Client: The target is a DUF7344 domain-containing protein from Halorubrum: MPNDLSTSDILTVLAERRRRLLLRLLRDARTPLPVTELAERIGEYESGGPESSDPLSIRLRLRHAHLPKLEAAAVVEFDEGKGTVRPARNFDVLVRFLEKVEAGERSRSDR

The starting nanobody, numbered sequentially along its chain, is: DVQLQASGGGSVQAGGSLRLSCVASQNISRFFAMGWYRQVPGSQRERVALIEGSRPQYAGSVEGRFTISRDNAKNSIYLQMNNLKPEDSAVYYCRAFSRRAYWGQGTQVTVSS

Computed backbone of the complex, before any changes:
Amino acid sequence: MPNDLSTSDILTVLAERRRRLLLRLLRDARTPLPVTELAERIGEYESGGPESSDPLSIRLRLRHAHLPKLEAAAVVEFDEGKGTVRPARNFDVLVRFLEKVEAGERSRSDR
Amino acid sequence: DVQLQASGGGSVQAGGSLRLSCVASQNISRFFAMGWYRQVPGSQRERVALIEGSRPQYAGSVEGRFTISRDNAKNSIYLQMNNLKPEDSAVYYCRAFSRRAYWGQGTQVTVSS
């Protein structure tokens, strides 16, 4: 099956710290996560630093900015009825690129 | 259940150095980030240093003096603290991030002038 993500799409999604955090949280959970839990975990991660803000503000930005962009790229699916987020068909490809960016190595056999 | 054990605190004169260690009960490759935080009585815990994968970040007040490092083989992170100042006195905590966030027990650092 062809991959629907372009390099430009991948870079756009990964440019935002909160989207990168969301991807890591979903990867580690291995289950759908409530948007409220995602917001709380992002708030905990940012706590004590200059970027900190309250979970309600984070939740609103997830729902209105980040989740739509991730859904458009088929990286996640948002279930409005349950308020939960799950990986979609391009999730694993995105996470693999994220892990390469964080490792800072292109020649390793960790593809 | 994740346990984080911080150690290496103590008393030192201003200008001195200390190295903090944090050993995890699980393989630390499972955490996407780990870091060091500090707290003086009456204040919130402040982030001192964070390592995301292999990339460190520092609070402005410690940049150039402190170095965070990660050793996956020893399930540990470290904080090398050089040129210590009295305002660095605090209880230092390590923290690890996965789906959940975990705190270690604190280790006291006291810098006398």
């Amino acid at each position: 099956m062809p991959n629907d993500l372009s390099t430009s799409d991948i870079l756009t999604v990964l440019a935002e710290r909160r989207r990168r955090l969301l991807l890591r949280l979903l990867r580690d959970a291995r289950t759908p996560l409530p948007v409220t839990e995602l917001a709380e975990r992002i708030g905990e991660y940012e706590s004590g630093g200059p970027e900190s803000s309250d979970p309600l503000s984070i939740r609103l930005r997830l729902r209105h900015a980040h989740l739509p962009k991730l859904e458009a790229a088929a990286v996640v699916e948002f279930d409005e009825g349950k308020g939960t987020v799950r990986p979609a068909r391009n999730f694993d490809v995105l996470v693999r690129f994220l892990e390469k960016v964080e490792a800072g190595e292109r020649s390793r056999s960790d593809r | 259940d994740v346990q984080l054990q911080a150690s290496g605190g103590g008393s030192v004169q201003a200008g001195g150095s200390l190295r903090l260690s944090c050993v995890a009960s699980q393989n630390i490759s499972r955490f996407f980030a780990m870091g060091w935080y500090r707290q003086v009585p009456g204040s919130q815990r402040e982030r001192v240093a964070l390592i995301e994968g292999s990339r460190p970040q520092y609070a402005g007040s410690v940049e150039g003096r402190f170095t965070i490092s990660r050793d996956n083989a020893k399930n540990s992170i470290y904080l090398q603290m050089n040129n210590l100042k009295p305002e660095d006195s605090a209880v230092y905590y390590c923290r690890a991030f996965s789906r959940r966030a975990y705190w270690g027990q604190g280790t006291q650092v006291t810098v006398s002038s």

Consultant: All structures and changes in binding here come from computation, not measurement.

Client: The binder's A101, in CDR3, only grazes target E44. Will the target be bound less tightly after A101->F?

Consultant: No, more tightly, according to the prediction. F101 lies against target L25, R41, E44 and Y45, probably covering surface that alanine cannot reach. Binder R47 loses its salt bridge to target E51, but this variant becomes the incumbent.

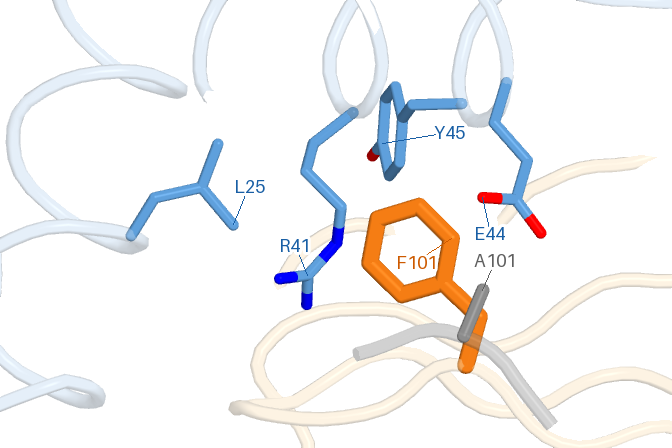
A101->F beside target L25, R41, E44 and Y45, with the old side chain gray, the new one orange and the target blue. Only one of the repeated predictions is pictured each time, with dashes for its possible hydrogen bonds; only those that persist from model to model count as bonds in the text.

Client: In CDR1, S29 has no lasting contact, while F32 rests on target L21, R24, L25 and Y45. Assume S29->L and F32->W are introduced. Is binding predicted to drop?

Consultant: No, it's predicted to rise, and both are kept. L29 and framework R70 now meet target R106, while W32 holds L21, R24 and L25 but leaves Y45. Binder E52 loses a salt bridge to target R24. Added nonpolar surface may explain the gain, though neither substitution can be credited alone.

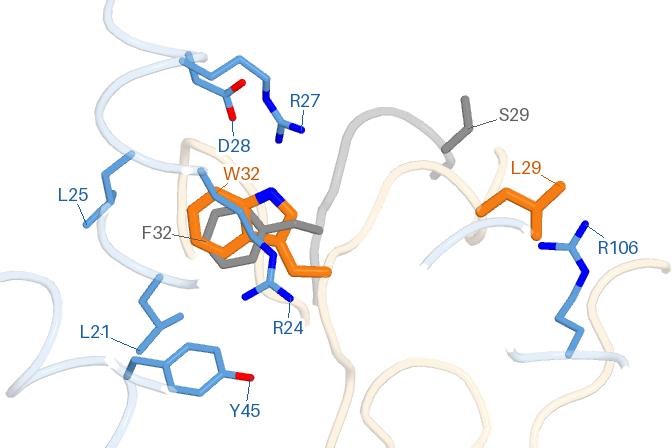
S29->L and F32->W, with target L21, R24, L25, Y45 and R106.

Client: CDR3's S98 and R100 each just brush target R41. True or false: S98->V with R100->Q strengthens binding.

Consultant: False; predicted binding gets much weaker, and no reliable placement emerges for the binder. Such faint contacts don't explain this, though the pair might support the loop's shape. The incumbent stays.

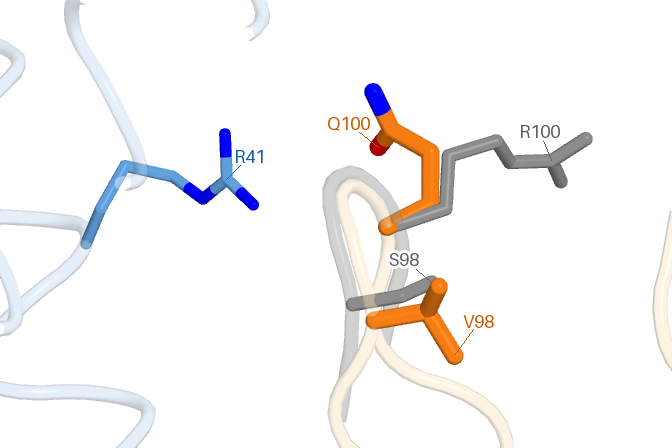
S98->V and R100->Q near target R41, overlaid on the earlier design's pose.

Client: In the incumbent, F101 sits against target R41, E44 and Y45. Will the target be bound less tightly after F101->P?

Consultant: Yes, far less tightly in the model, so F101 stays. Proline reaches only E44, and binder R95 loses its salt bridge to that residue. Removing the aromatic ring probably costs packing, and proline may also strain the backbone.

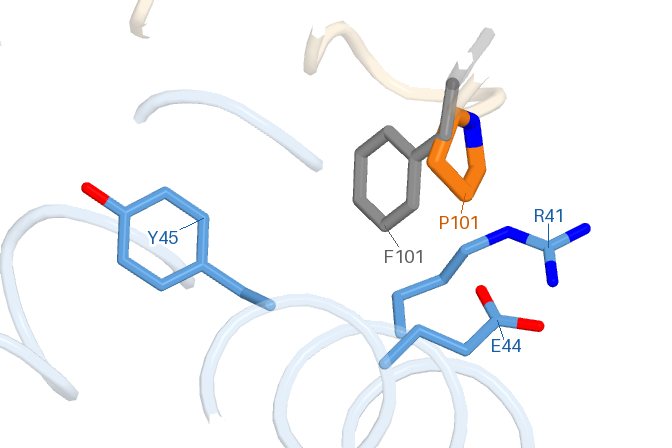
F101->P beside target R41, E44 and Y45.

Client: CDR2's Q57 hydrogen-bonds to target R17. CDR3's R99 lies against target D28, hydrogen-bonds to its backbone, and uses its own backbone to bond with R41. Assume Q57->E and R99->Y are made. Is binding predicted to drop?

Consultant: No, it's predicted to rise, giving a new incumbent. E57 forms a salt bridge with R17. Y99 covers target L25, D28 and A29 while keeping the bond to R41, and binder N72 gains a hydrogen bond to target S109. Both charge pairing and broader packing plausibly help, but their shares are unknown.

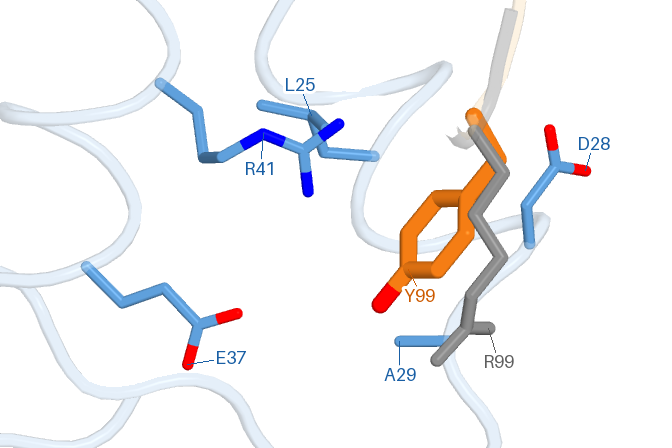
R99->Y among target L25, D28, A29, E37 and R41.

Client: CDR1's A33 rests on target Y45, and CDR2's L50 lightly touches R17 and Y45. True or false: A33->D with L50->A strengthens binding.

Consultant: False; computed binding gets much weaker, so neither is kept. D33 hydrogen-bonds to Y45, but A50 has no stable contact and the binder shifts, pulling L29 off target R106 and W32 off target L25. Burying a charge beside Y45 could be costly, as could shrinking the leucine.

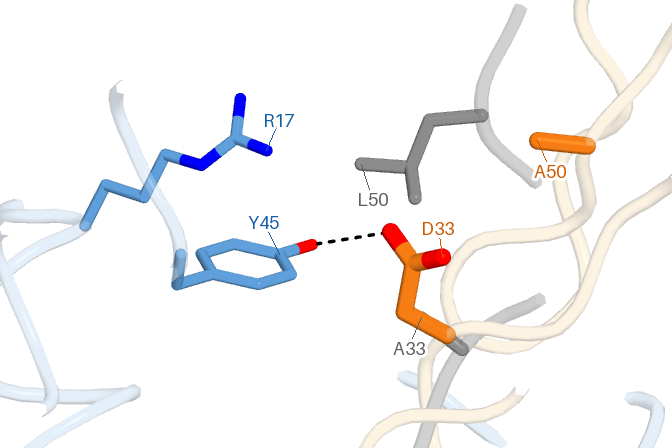
A33->D and L50->A, with target R17 and Y45.

Client: The binder's E57 has that salt bridge with target R17. Will the target be bound less tightly after E57->D?

Consultant: No, about equally tightly, as modelled. D57 keeps the bridge, although binder N72 loses its bond to target S109. The charge seems to matter more than side-chain length here. The incumbent retains E57.

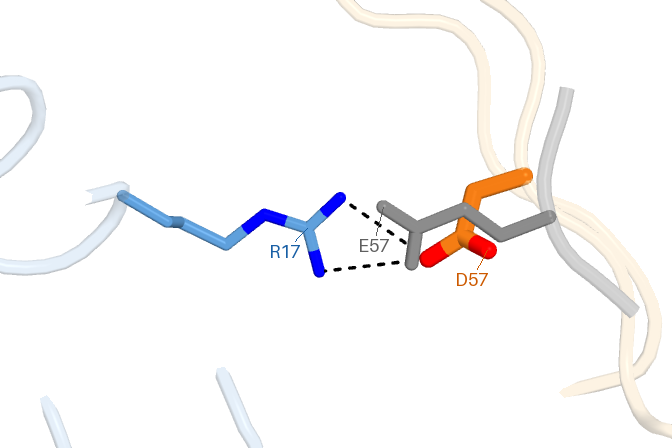
E57->D next to target R17.

Client: CDR1's F31 skims target R106, and Y99 covers L25, D28 and A29, with its backbone bonded to R41. Assume F31->W and Y99->F are introduced. Is binding predicted to drop?

Consultant: No, it's predicted to stay about level, and the incumbent stands. F99 makes the same contacts, suggesting that the hydroxyl is dispensable, while W31 finds no lasting partner. Binder W32 gains a hydrogen bond to target D28, but R70 and N72 let go of the target's tail.

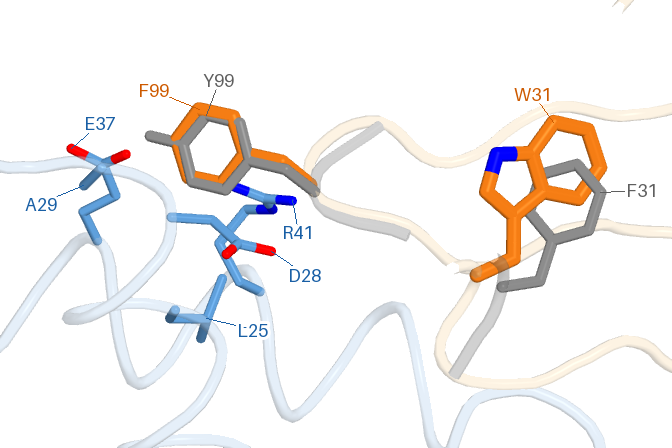
F31->W and Y99->F, with target L25, D28, A29, E37 and R41.

Client: In CDR2, E52 forms salt bridges with target R17 and R20 and hydrogen-bonds to Y45, while G53 grazes E105 and R106. True or false: E52->Y with G53->D strengthens binding.

Consultant: False; predicted binding gets weaker, and both are dropped. Y52 lies against R17 and hydrogen-bonds to it. D53 pairs with target R20 and R24 but sits near the like-charged E102. The new bridges apparently don't make up for that repulsion and the loss of E52's network.

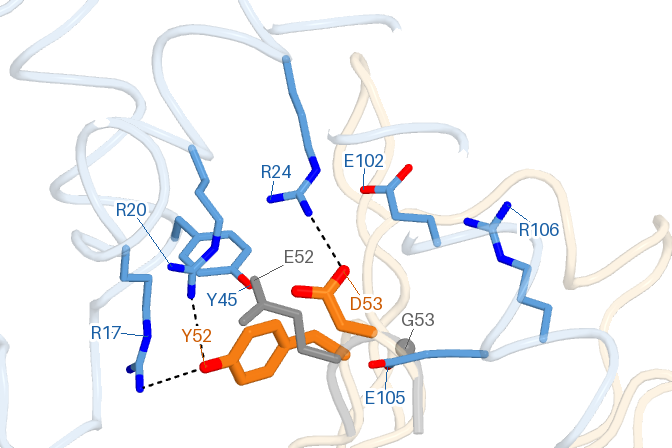
E52->Y and G53->D among target R17, R20, R24, Y45 and E102.

Client: The incumbent's F101 now rests on target E44 and Y45. Will the target be bound less tightly after F101->S?

Consultant: Yes, less tightly, the prediction says, so phenylalanine remains. Serine only brushes E44, much as the original alanine does. That supports the idea that this position needs a broad side chain reaching Y45.

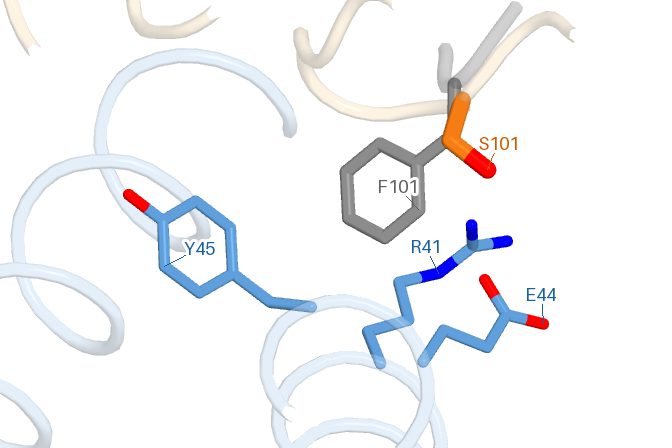
F101->S near target R41, E44 and Y45.

Client: CDR3's R95 holds target E44 through a salt bridge and a hydrogen bond to its backbone, and F97 lies against Y45. Assume R95->G and F97->L are made. Is binding predicted to drop?

Consultant: Yes, it's predicted to drop sharply, with no trustworthy pose to inspect. Glycine cannot supply the charge and leucine lacks the flat ring, so the hold on E44 and Y45 probably suffers. Either could be responsible, and neither is kept.

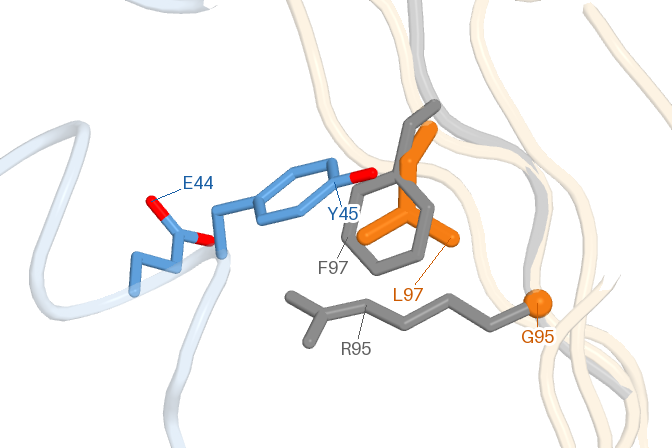
R95->G and F97->L by target E44 and Y45, superimposed on the earlier design's pose.

Client: The binder's F31 makes only glancing contact with target R106. True or false: F31->P strengthens binding.

Consultant: False; modelled binding gets weaker, so F31 stays. P31 has no stable contact, binder L29 loses its hold on R106, and S54 leaves target E105. Since tryptophan appears tolerated here without a contact, proline more likely acts by distorting CDR1.

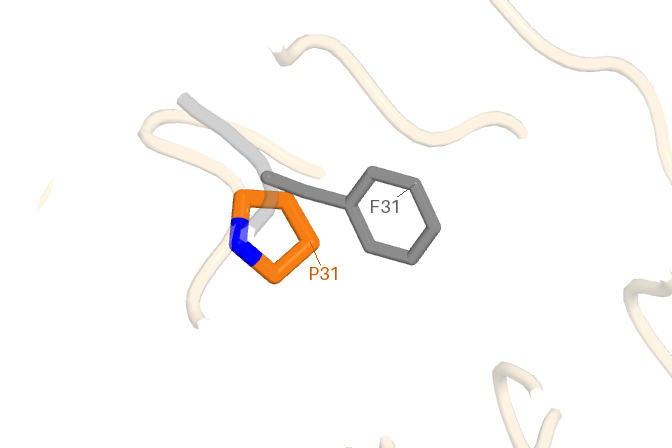
F31->P, with no target residue near enough to be drawn.

Client: The binder's L29 lies against target R106 and bonds to it through the backbone, while W32 covers L21, R24 and L25. Will the target be bound less tightly after L29->H and W32->L?

Consultant: Yes, far less tightly by prediction, and the binder's placement becomes uncertain. Leucine may cover that greasy patch less well than an aromatic ring, and histidine is more polar than the leucine it replaces. Their effects can't be separated, and the incumbent holds.

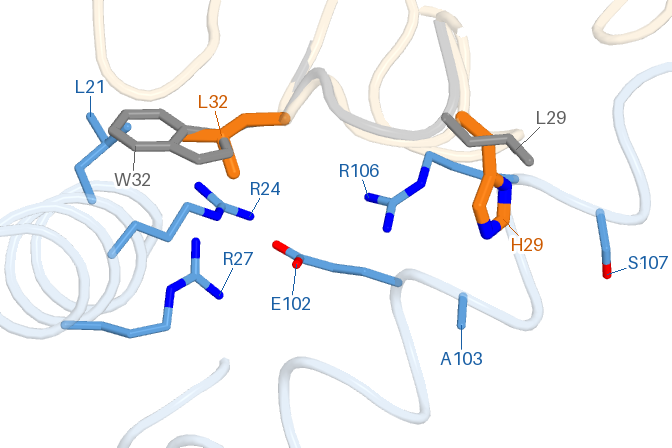
L29->H and W32->L near target L21, R24 and R106, laid over the earlier design's pose.

Client: The binder's E52 links target R17, R20 and Y45, and F101 rests on E44 and Y45. Assume E52->N and F101->D are introduced. Is binding predicted to drop?

Consultant: Yes, it's predicted to drop steeply, so both are discarded. N52 merely brushes target Y45 and E105. D101 puts a negative charge near E44, which loses its salt bridge with binder R95. Lost charge pairs, lost packing and repulsion probably add up.

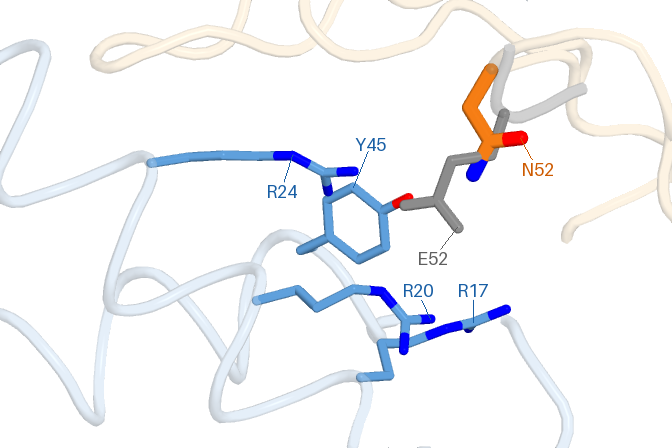
E52->N among target R17, R20, R24 and Y45.

Client: The binder's G53 scarcely meets target E105 and R106, and S98 scarcely meets R41. True or false: G53->F with S98->P strengthens binding.

Consultant: False; predicted binding gets much weaker, and the incumbent stays. F53 presses against target R24, E102, E105 and R106, and P98's backbone hydrogen-bonds to R41. Yet the binder moves, and its E52 loses the bridge to target R20. The ring may be too bulky, or proline may reshape CDR3.

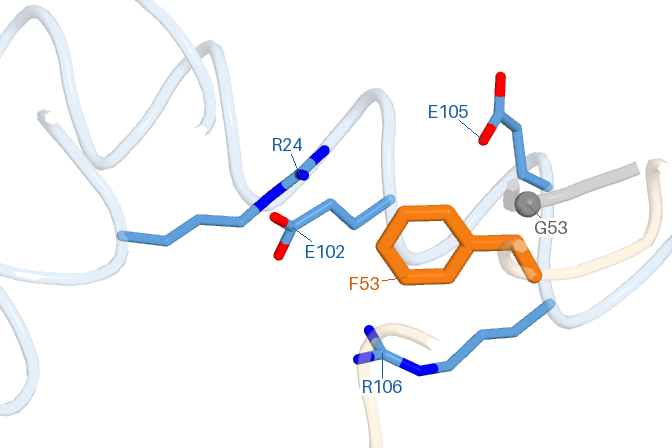
G53->F among target R24, E102, E105 and R106.

Client: The incumbent's R95 grips target E44, and F97 rests on Y45. Will the target be bound less tightly after R95->S and F97->P?

Consultant: Yes, far less tightly in the model. P97 still meets Y45, but S95 has no lasting contact, and the binder shifts, taking W32 off target L25. Losing the arginine anchor is a plausible cause, though both variants that remove it also replace F97.

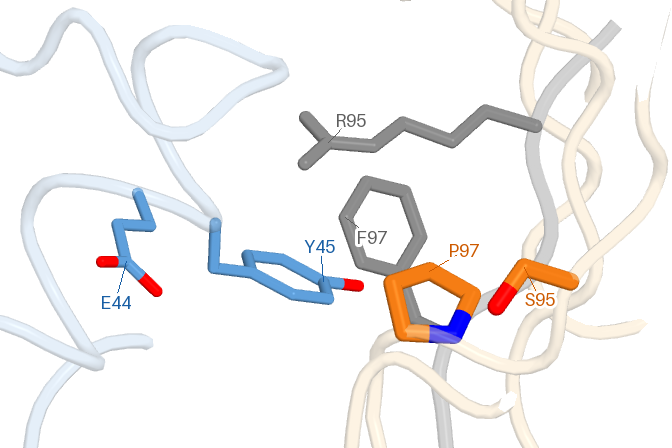
R95->S and F97->P beside target E44 and Y45.

Client: Which design comes out best overall?

Consultant: The incumbent, carrying S29->L, F32->W, Q57->E, R99->Y and A101->F. It is predicted to bind far better than the starting design, with a confidently modelled interface: DVQLQASGGGSVQAGGSLRLSCVASQNILRFWAMGWYRQVPGSQRERVALIEGSRPEYAGSVEGRFTISRDNAKNSIYLQMNNLKPEDSAVYYCRAFSYRFYWGQGTQVTVSS

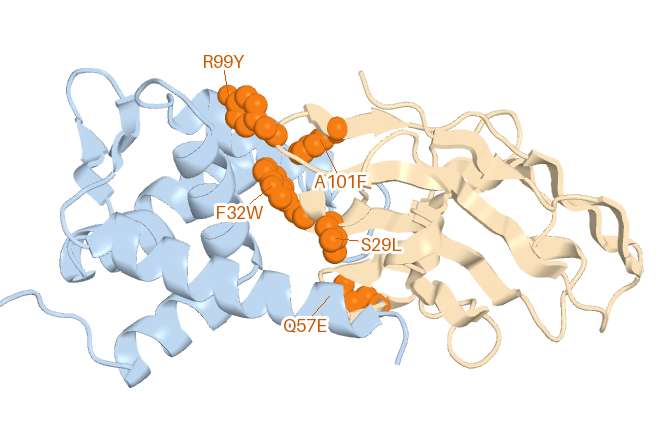
The whole final complex, target pale blue and binder pale orange, with side chains that differ from the start as orange spheres.

Client: So what does this target want from a binder?

Consultant: The predictions favor aromatic rings against its helices. The clearest case is F101 on target E44 and Y45. Evidence from paired substitutions also points to W32 on target L21, R24 and L25, F97 on Y45, and tyrosine or phenylalanine at 99 over L25, D28 and A29. Binder L29 adds nonpolar contact with target R106.

They also favor matched charges: binder E52 facing target R17 and R20, either acid at 57 facing R17, and binder R95 facing target E44.

They disfavor small or acidic residues at 101 and proline at 31 or 101. More tentatively, since these come in pairs, they argue against charge at 33, shrinking L50, and replacing G53 or S98. New contacts bring no predicted gain in the variants where the existing anchors give way.